# Nanobody variants against the B5 domain of phenylalanine–tRNA ligase

The target is the B5 domain of the chloroplastic phenylalanine–tRNA ligase beta subunit from Phaeodactylum tricornutum.

Target sequence: KVLKPIVLNYKTIVEILGPIKKRTNEHLIYISPETVTDYLKRLNFKFLFDSSTLNWEVTIPSIRSDDITREIDLIEEVGRLHGFNNFLT

Starting nanobody, numbered sequentially along the chain rather than by an antibody scheme: QVQLVESGGGLVQAGGSLRLSCAASGFTFSIIMMNWFRRAPGKEREFVAAITVPGGVTFYTDSVQGRFTISRDHAKNTVSLQMNSLRPEDTAVYYCAAFVRGPASVFAYWGQGTRVTVSA

All structures and binding effects here are predicted by computation, and none is measured in an experiment.

## M33G/F99W

The predicted effect of M33G/F99W on the starting design is negative. In that design, M33 in the binder's CDR1 rests against target K11, and F99 in CDR3 lies against target V14 and Y30. The variant cannot be placed reliably on the target, so its contacts are unknown.

Glycine removes a flexible nonpolar side chain that can lie along the lysine's carbon stem, while tryptophan may be too large for the space that phenylalanine fills. Either swap could be responsible. The starting design remains the current lead.

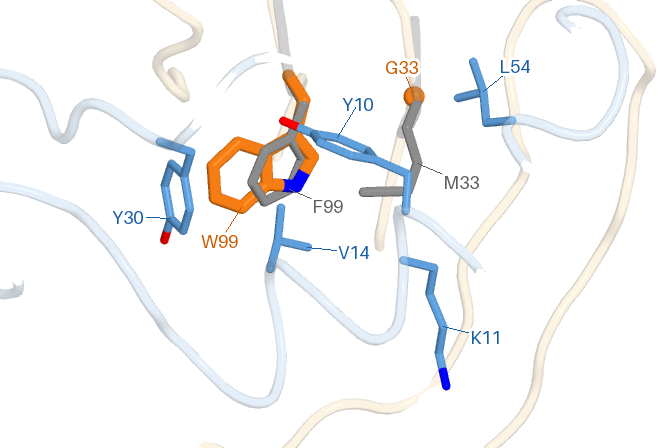
M33G/F99W laid onto the starting design's pose near target Y10, K11, V14, Y30 and L54, with old side chains in gray, new ones in orange and target residues in blue. Each close-up shows one of several predicted models, with close polar atoms joined by dashes; the description keeps to bonds found in a majority of the models.

## F59E

F59E, in CDR2, is expected to hurt. The binder's F59 ring leans on target K11, whereas the glutamate variant has no dependable modelled complex. An acid beside a lysine might seem a natural match, but lysine also offers a long hydrocarbon stretch. A ring covering that stretch is probably worth more here than an exposed charge pair. F59 stays.

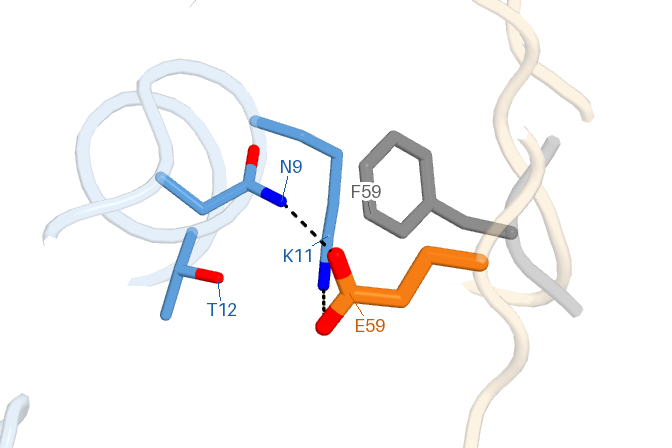
F59E on the binder, with target N9, K11 and T12.

## A104G/F107I

With the CDR3 swaps A104G/F107I, the modelled interface improves. Binder position 104 only grazes target S32 and T35, whether it is alanine or glycine. At binder position 107, phenylalanine contacts target I29, and isoleucine reaches both I29 and H27.

The branched aliphatic side chain may fit better along this target strand, where H27 and I29 are expected to point to the same side. Glycine could also let the loop relax, and neither swap is tested alone. Both are carried forward in the new lead.

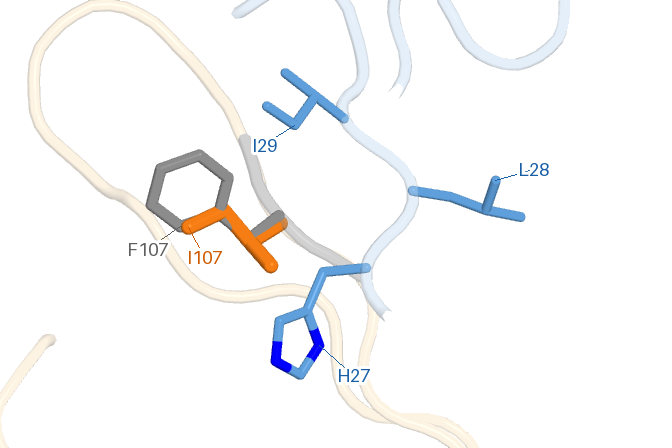
F107I beside target H27, L28 and I29.

## G56D/A108Y

G56D/A108Y is superior to the current lead by the score. In the binder's CDR2, G56 brushes target S52, and D56 makes no lasting contact with the target. In CDR3, A108 forms a backbone-to-backbone hydrogen bond with target L28 and touches target Y30. Y108 keeps both interactions and also packs against L28.

Two further contacts appear, between binder P54 and target S52 and between framework W110 and target L28. The tyrosine's broader coverage of the L28/Y30 surface is a plausible source of the gain, although an indirect contribution from D56 cannot be excluded. Both swaps join the current lead.

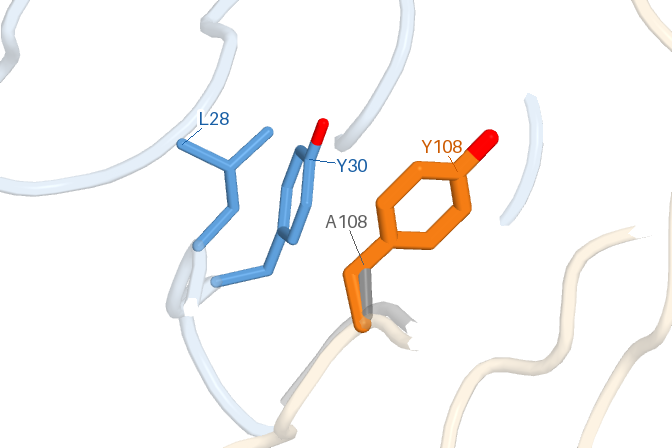
A108Y with target L28 and Y30.

## T52V/Y108F

T52V/Y108F leaves predicted binding about unchanged. T52 in the binder's CDR2 hydrogen-bonds to the backbone of target S52 and sits against target T53 and L54. Valine, which has nearly the same shape, keeps the packing without the hydrogen bond. Binder F108 retains the tyrosine's backbone bond to target L28 and its contacts with L28 and Y30, though binder W110 loses touch with L28.

Each swap removes a hydroxyl, so shape seems to matter more than either polar group, unless opposing effects cancel. The current lead keeps T52 and Y108.

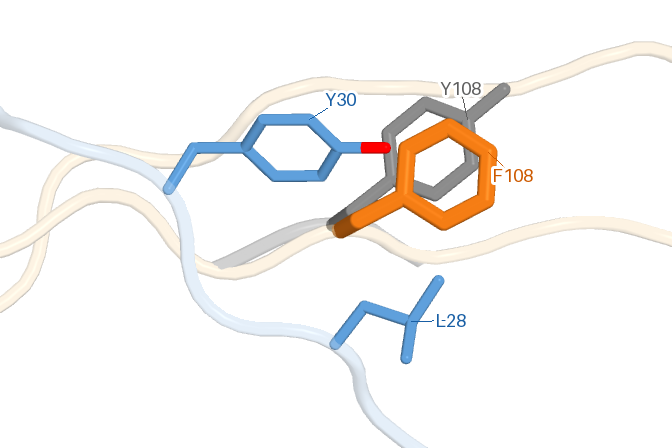
Y108F next to target L28 and Y30.

## F99G

The modelled interface deteriorates sharply with F99G. Binder F99 spans V14 on a target helix and Y30 on a target strand, and without its ring no convincing bound arrangement emerges. This single swap shows that the predictions depend heavily on the position. Glycine probably leaves a hydrophobic gap between the two target residues and may also loosen CDR3. The swap is dropped.

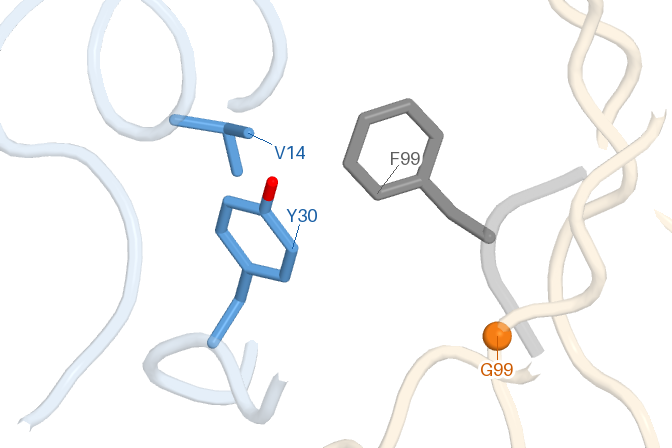
F99G with target V14 and Y30.

## I107G/Y109W

I107G/Y109W has a strongly negative predicted effect. In the current lead, the CDR3 residues I107 and Y109 both lie against target H27. The variant's position on the target is too uncertain to assign contacts.

Glycine strips away one of the histidine's partners and adds flexibility between binder residues 106 and 108, whose backbones pair with the target strand. Tryptophan makes the other partner bulkier. The two effects cannot be separated, and neither swap is kept.

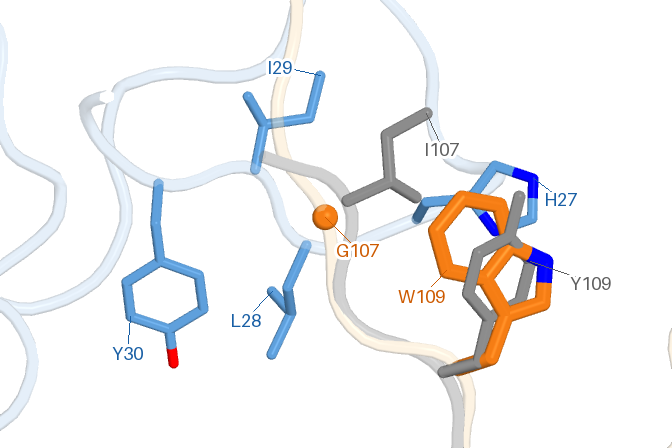
I107G/Y109W laid onto the current lead's pose, with target H27, L28, I29 and Y30.

## F59S

By the score, F59S is inferior to the current lead. Binder F59 now contacts target N9 as well as K11. Serine keeps only the K11 contact, while binder M33 picks up one with target L54.

That addition evidently does not make up for the missing ring. As with glutamate, the likely explanation is that a polar side chain cannot supply the broad nonpolar face that suits this patch. F59 is retained.

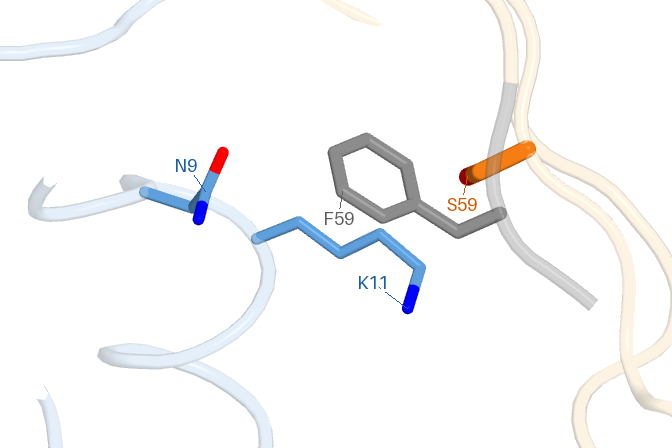
F59S beside target N9 and K11.

## F59L/Y108N

F59L/Y108N is expected to hurt a great deal. It replaces two binder rings at once, F59 over target N9 and K11 and Y108 over target L28 and Y30, and yields no trustworthy model of the complex.

Leucine is still hydrophobic but lacks a flat face, and asparagine is both smaller and more polar than tyrosine. Thinning two separate patches could explain the size of the loss, but it does not tell us how leucine would fare alone. The current lead stands.

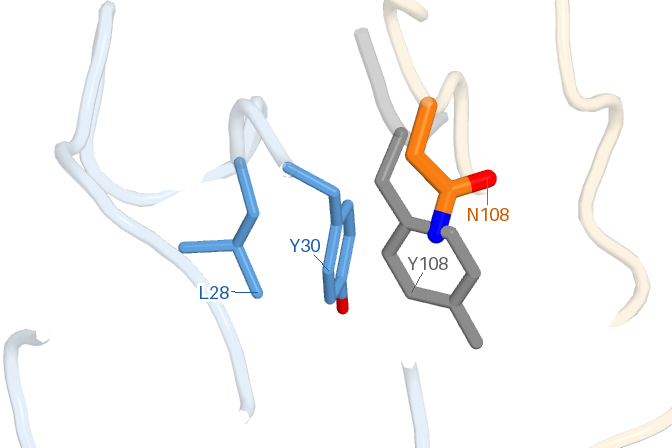
Y108N with target L28 and Y30.

## T52S/F59R

The CDR2 pair T52S/F59R is far inferior by the score. Before the swaps, binder T52 bonds to the backbone of target S52 and contacts T53 and L54, while binder F59 covers target N9 and K11. Afterwards, the binding mode is unresolved.

Serine keeps the hydroxyl but gives up a methyl group that may help with packing. Arginine brings a positive charge close to target K11, where repulsion is plausible. The blame cannot be assigned to one of them, and both are discarded.

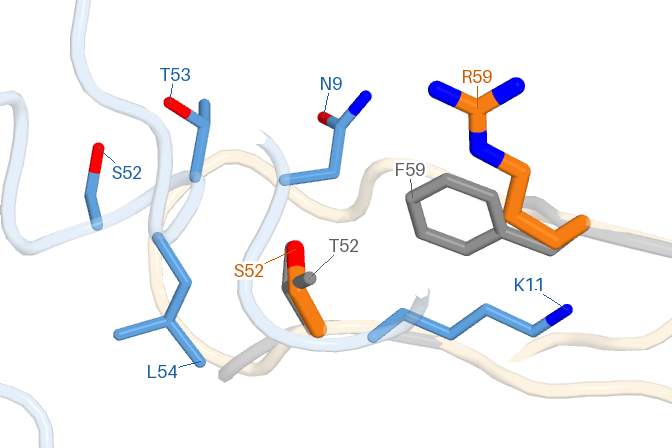
T52S/F59R laid onto the current lead's pose, with target N9, K11, S52, T53 and L54.

## R101G/Y108A

Under R101G/Y108A, the modelled interface deteriorates severely. R101 in the binder's CDR3 forms a salt bridge with target E34, whereas glycine has no stable contact. Binder A108 preserves the backbone bond to target L28 and the contact with Y30, but no longer packs against L28. Binder I32 also loses target Y10, and binder W110 loses target L28.

The backbone bond at 108 is thus not enough to sustain the result. Losing the charge pair and losing the ring may both contribute, in unknown proportions. R101 and Y108 stay.

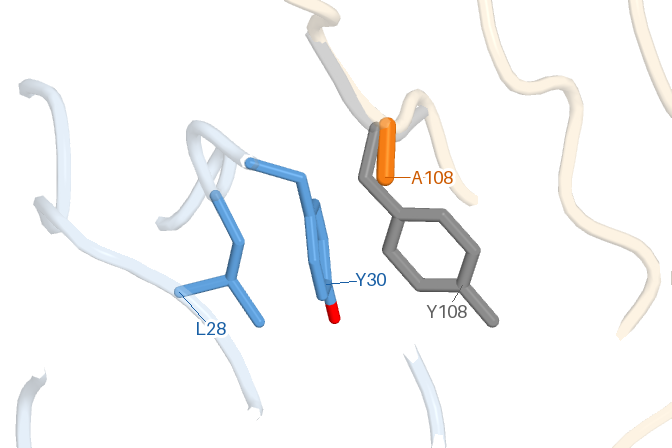
Y108A beside target L28 and Y30.

## S105L

The predicted effect of S105L is positive. Serine at this CDR3 position only skims target I29, Y30 and S32, while leucine settles against I29. Binder W110 also gains contacts with target E26 and H27.

A loosely engaged polar residue gives way to an aliphatic one beside an aliphatic target side chain. This probably buries more nonpolar surface and may seat the rest of the segment more closely along the strand. S105L is added to the current lead.

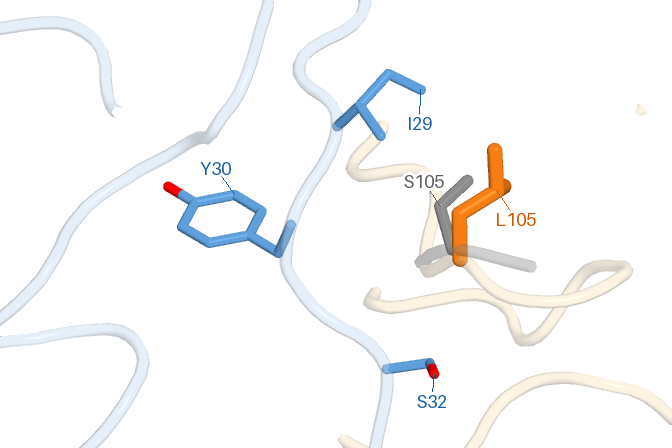
S105L with target I29, Y30 and S32.

## F59K/Y109H

F59K/Y109H is expected to hurt badly. Lysine at binder position 59 still touches target K11 but lacks the phenylalanine's contact with N9. Binder Y109 rests on target H27, which the smaller histidine hardly reaches. Binder W110 loses its contacts with target E26 and H27.

Placing one lysine beside another is probably unfavorable, and packing around target H27 thins at the same time. Either change could account for much of the drop. Neither is carried forward.

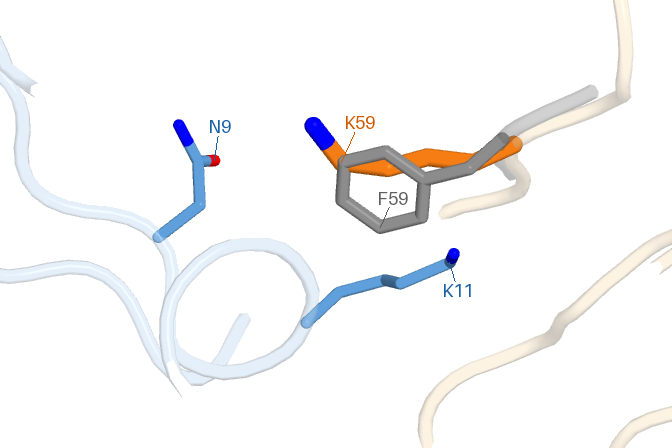
F59K near target N9 and K11.

## T52L/Y108N

For T52L/Y108N, the predicted effect is large and negative. Binder L52 still contacts target T53 and L54 but cannot make the threonine's hydrogen bond. Binder N108 keeps the backbone bond to target L28 and the contact with Y30, while giving up packing against L28. Elsewhere, binder M33, F59 and W110 lose target Y10, N9 and E26 respectively, and binder A50 gains target K11.

T52V/Y108F loses the same hydrogen bond with no clear cost, so that loss is an unlikely explanation. Leucine's extra bulk or the missing ring at 108 is more plausible. The current lead is unchanged.

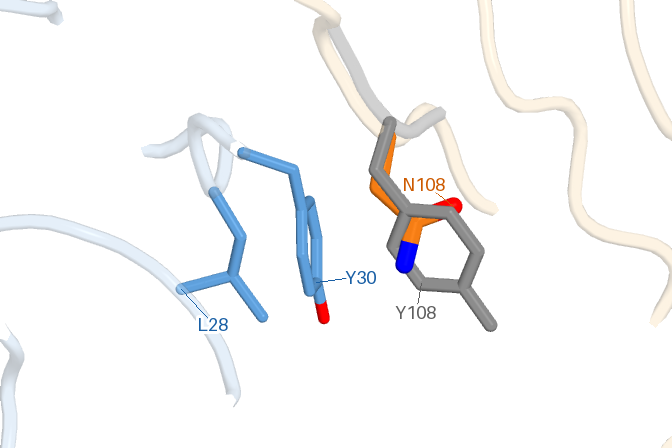
Y108N alongside target L28 and Y30.

## V106W

V106W is far inferior to the current lead by the score. V106 in the binder's CDR3 makes a backbone-to-backbone hydrogen bond with target Y30 and nestles against Y30 and S32. With tryptophan, the model finds no reliable placement.

Backbone pairing holds this position close to the target, so a large indole probably cannot fit without pushing the two chains apart. Valine is kept.

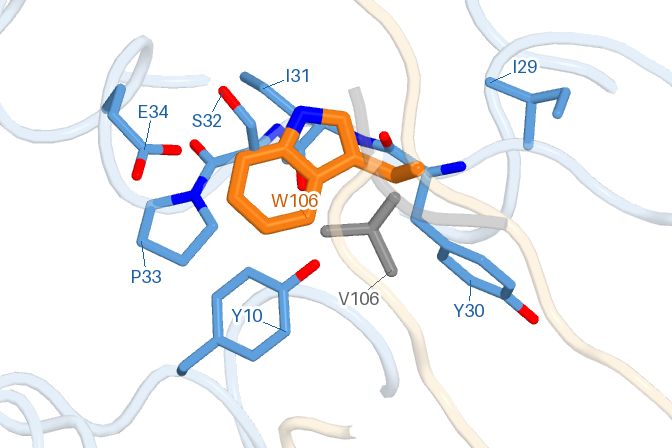
V106W laid onto the current lead's pose, with target Y10 and the stretch from I29 to E34.

## P54S

The modelled interface deteriorates greatly with P54S. Binder P54 touches target S52, and the serine variant gives no credible bound structure. That modest contact does not explain so large a loss. Proline's restricted backbone may hold the CDR2 turn in shape, helping neighboring G55 hydrogen-bond to the backbone of target S52. P54 is retained.

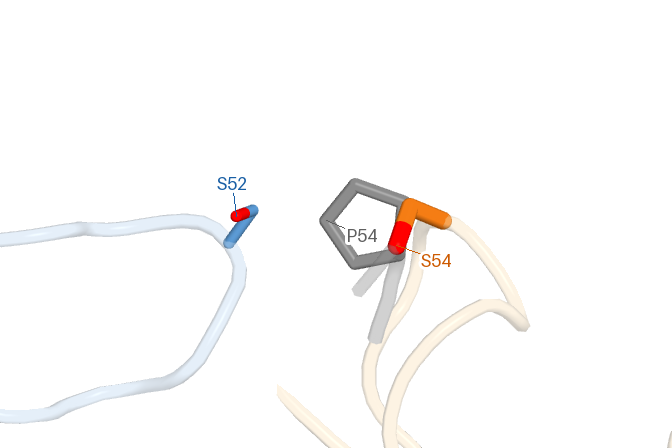
P54S beside target S52.

## G56D/A104G/S105L/F107I/A108Y

The best design of the series carries G56D/A104G/S105L/F107I/A108Y. It is far superior to the starting design by the score, and its interface is predicted with confidence.

Final sequence: QVQLVESGGGLVQAGGSLRLSCAASGFTFSIIMMNWFRRAPGKEREFVAAITVPGDVTFYTDSVQGRFTISRDHAKNTVSLQMNSLRPEDTAVYYCAAFVRGPGLVIYYWGQGTRVTVSA

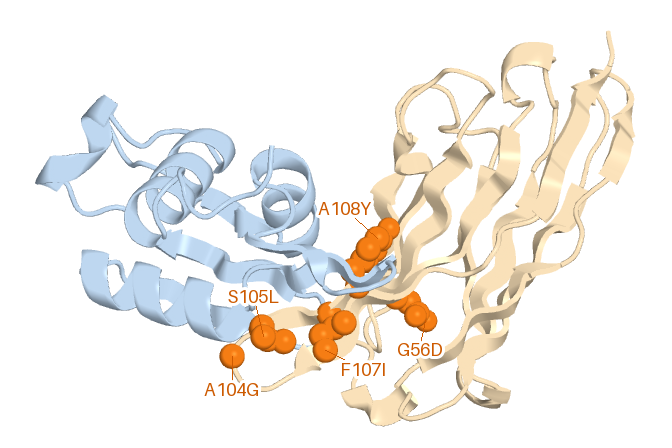
The whole final complex, with the target in pale blue, the binder in pale orange and the side chains that differ from the start as orange spheres.

## What the target wants from a binder

The predictions favor a CDR3 that pairs with the target strand, through backbone bonds from binder 106 to target Y30 and from binder 108 to target L28. Along it, they favor leucine at 105, compact valine at 106 and an aromatic ring at 108, where tyrosine and phenylalanine appear comparable. Binder I107, Y109 and W110 cover target H27, and binder R101 pairs with target E34. The evidence for 101, 107, 108 and 109 comes only from paired swaps.

Away from that pairing, the models prefer phenylalanine at binder 99, against target V14 and Y30, and at binder 59, over target N9 and K11. Near the target's S52 loop, they favor proline at binder 54 and seem to accept either threonine or valine at binder 52.

The changes to avoid, by these predictions, are polar or charged residues at 59, glycine at 99, tryptophan at 106 and serine at 54. Every variant that replaces the ring at 108 with a small side chain also fares much worse, though always alongside a second swap.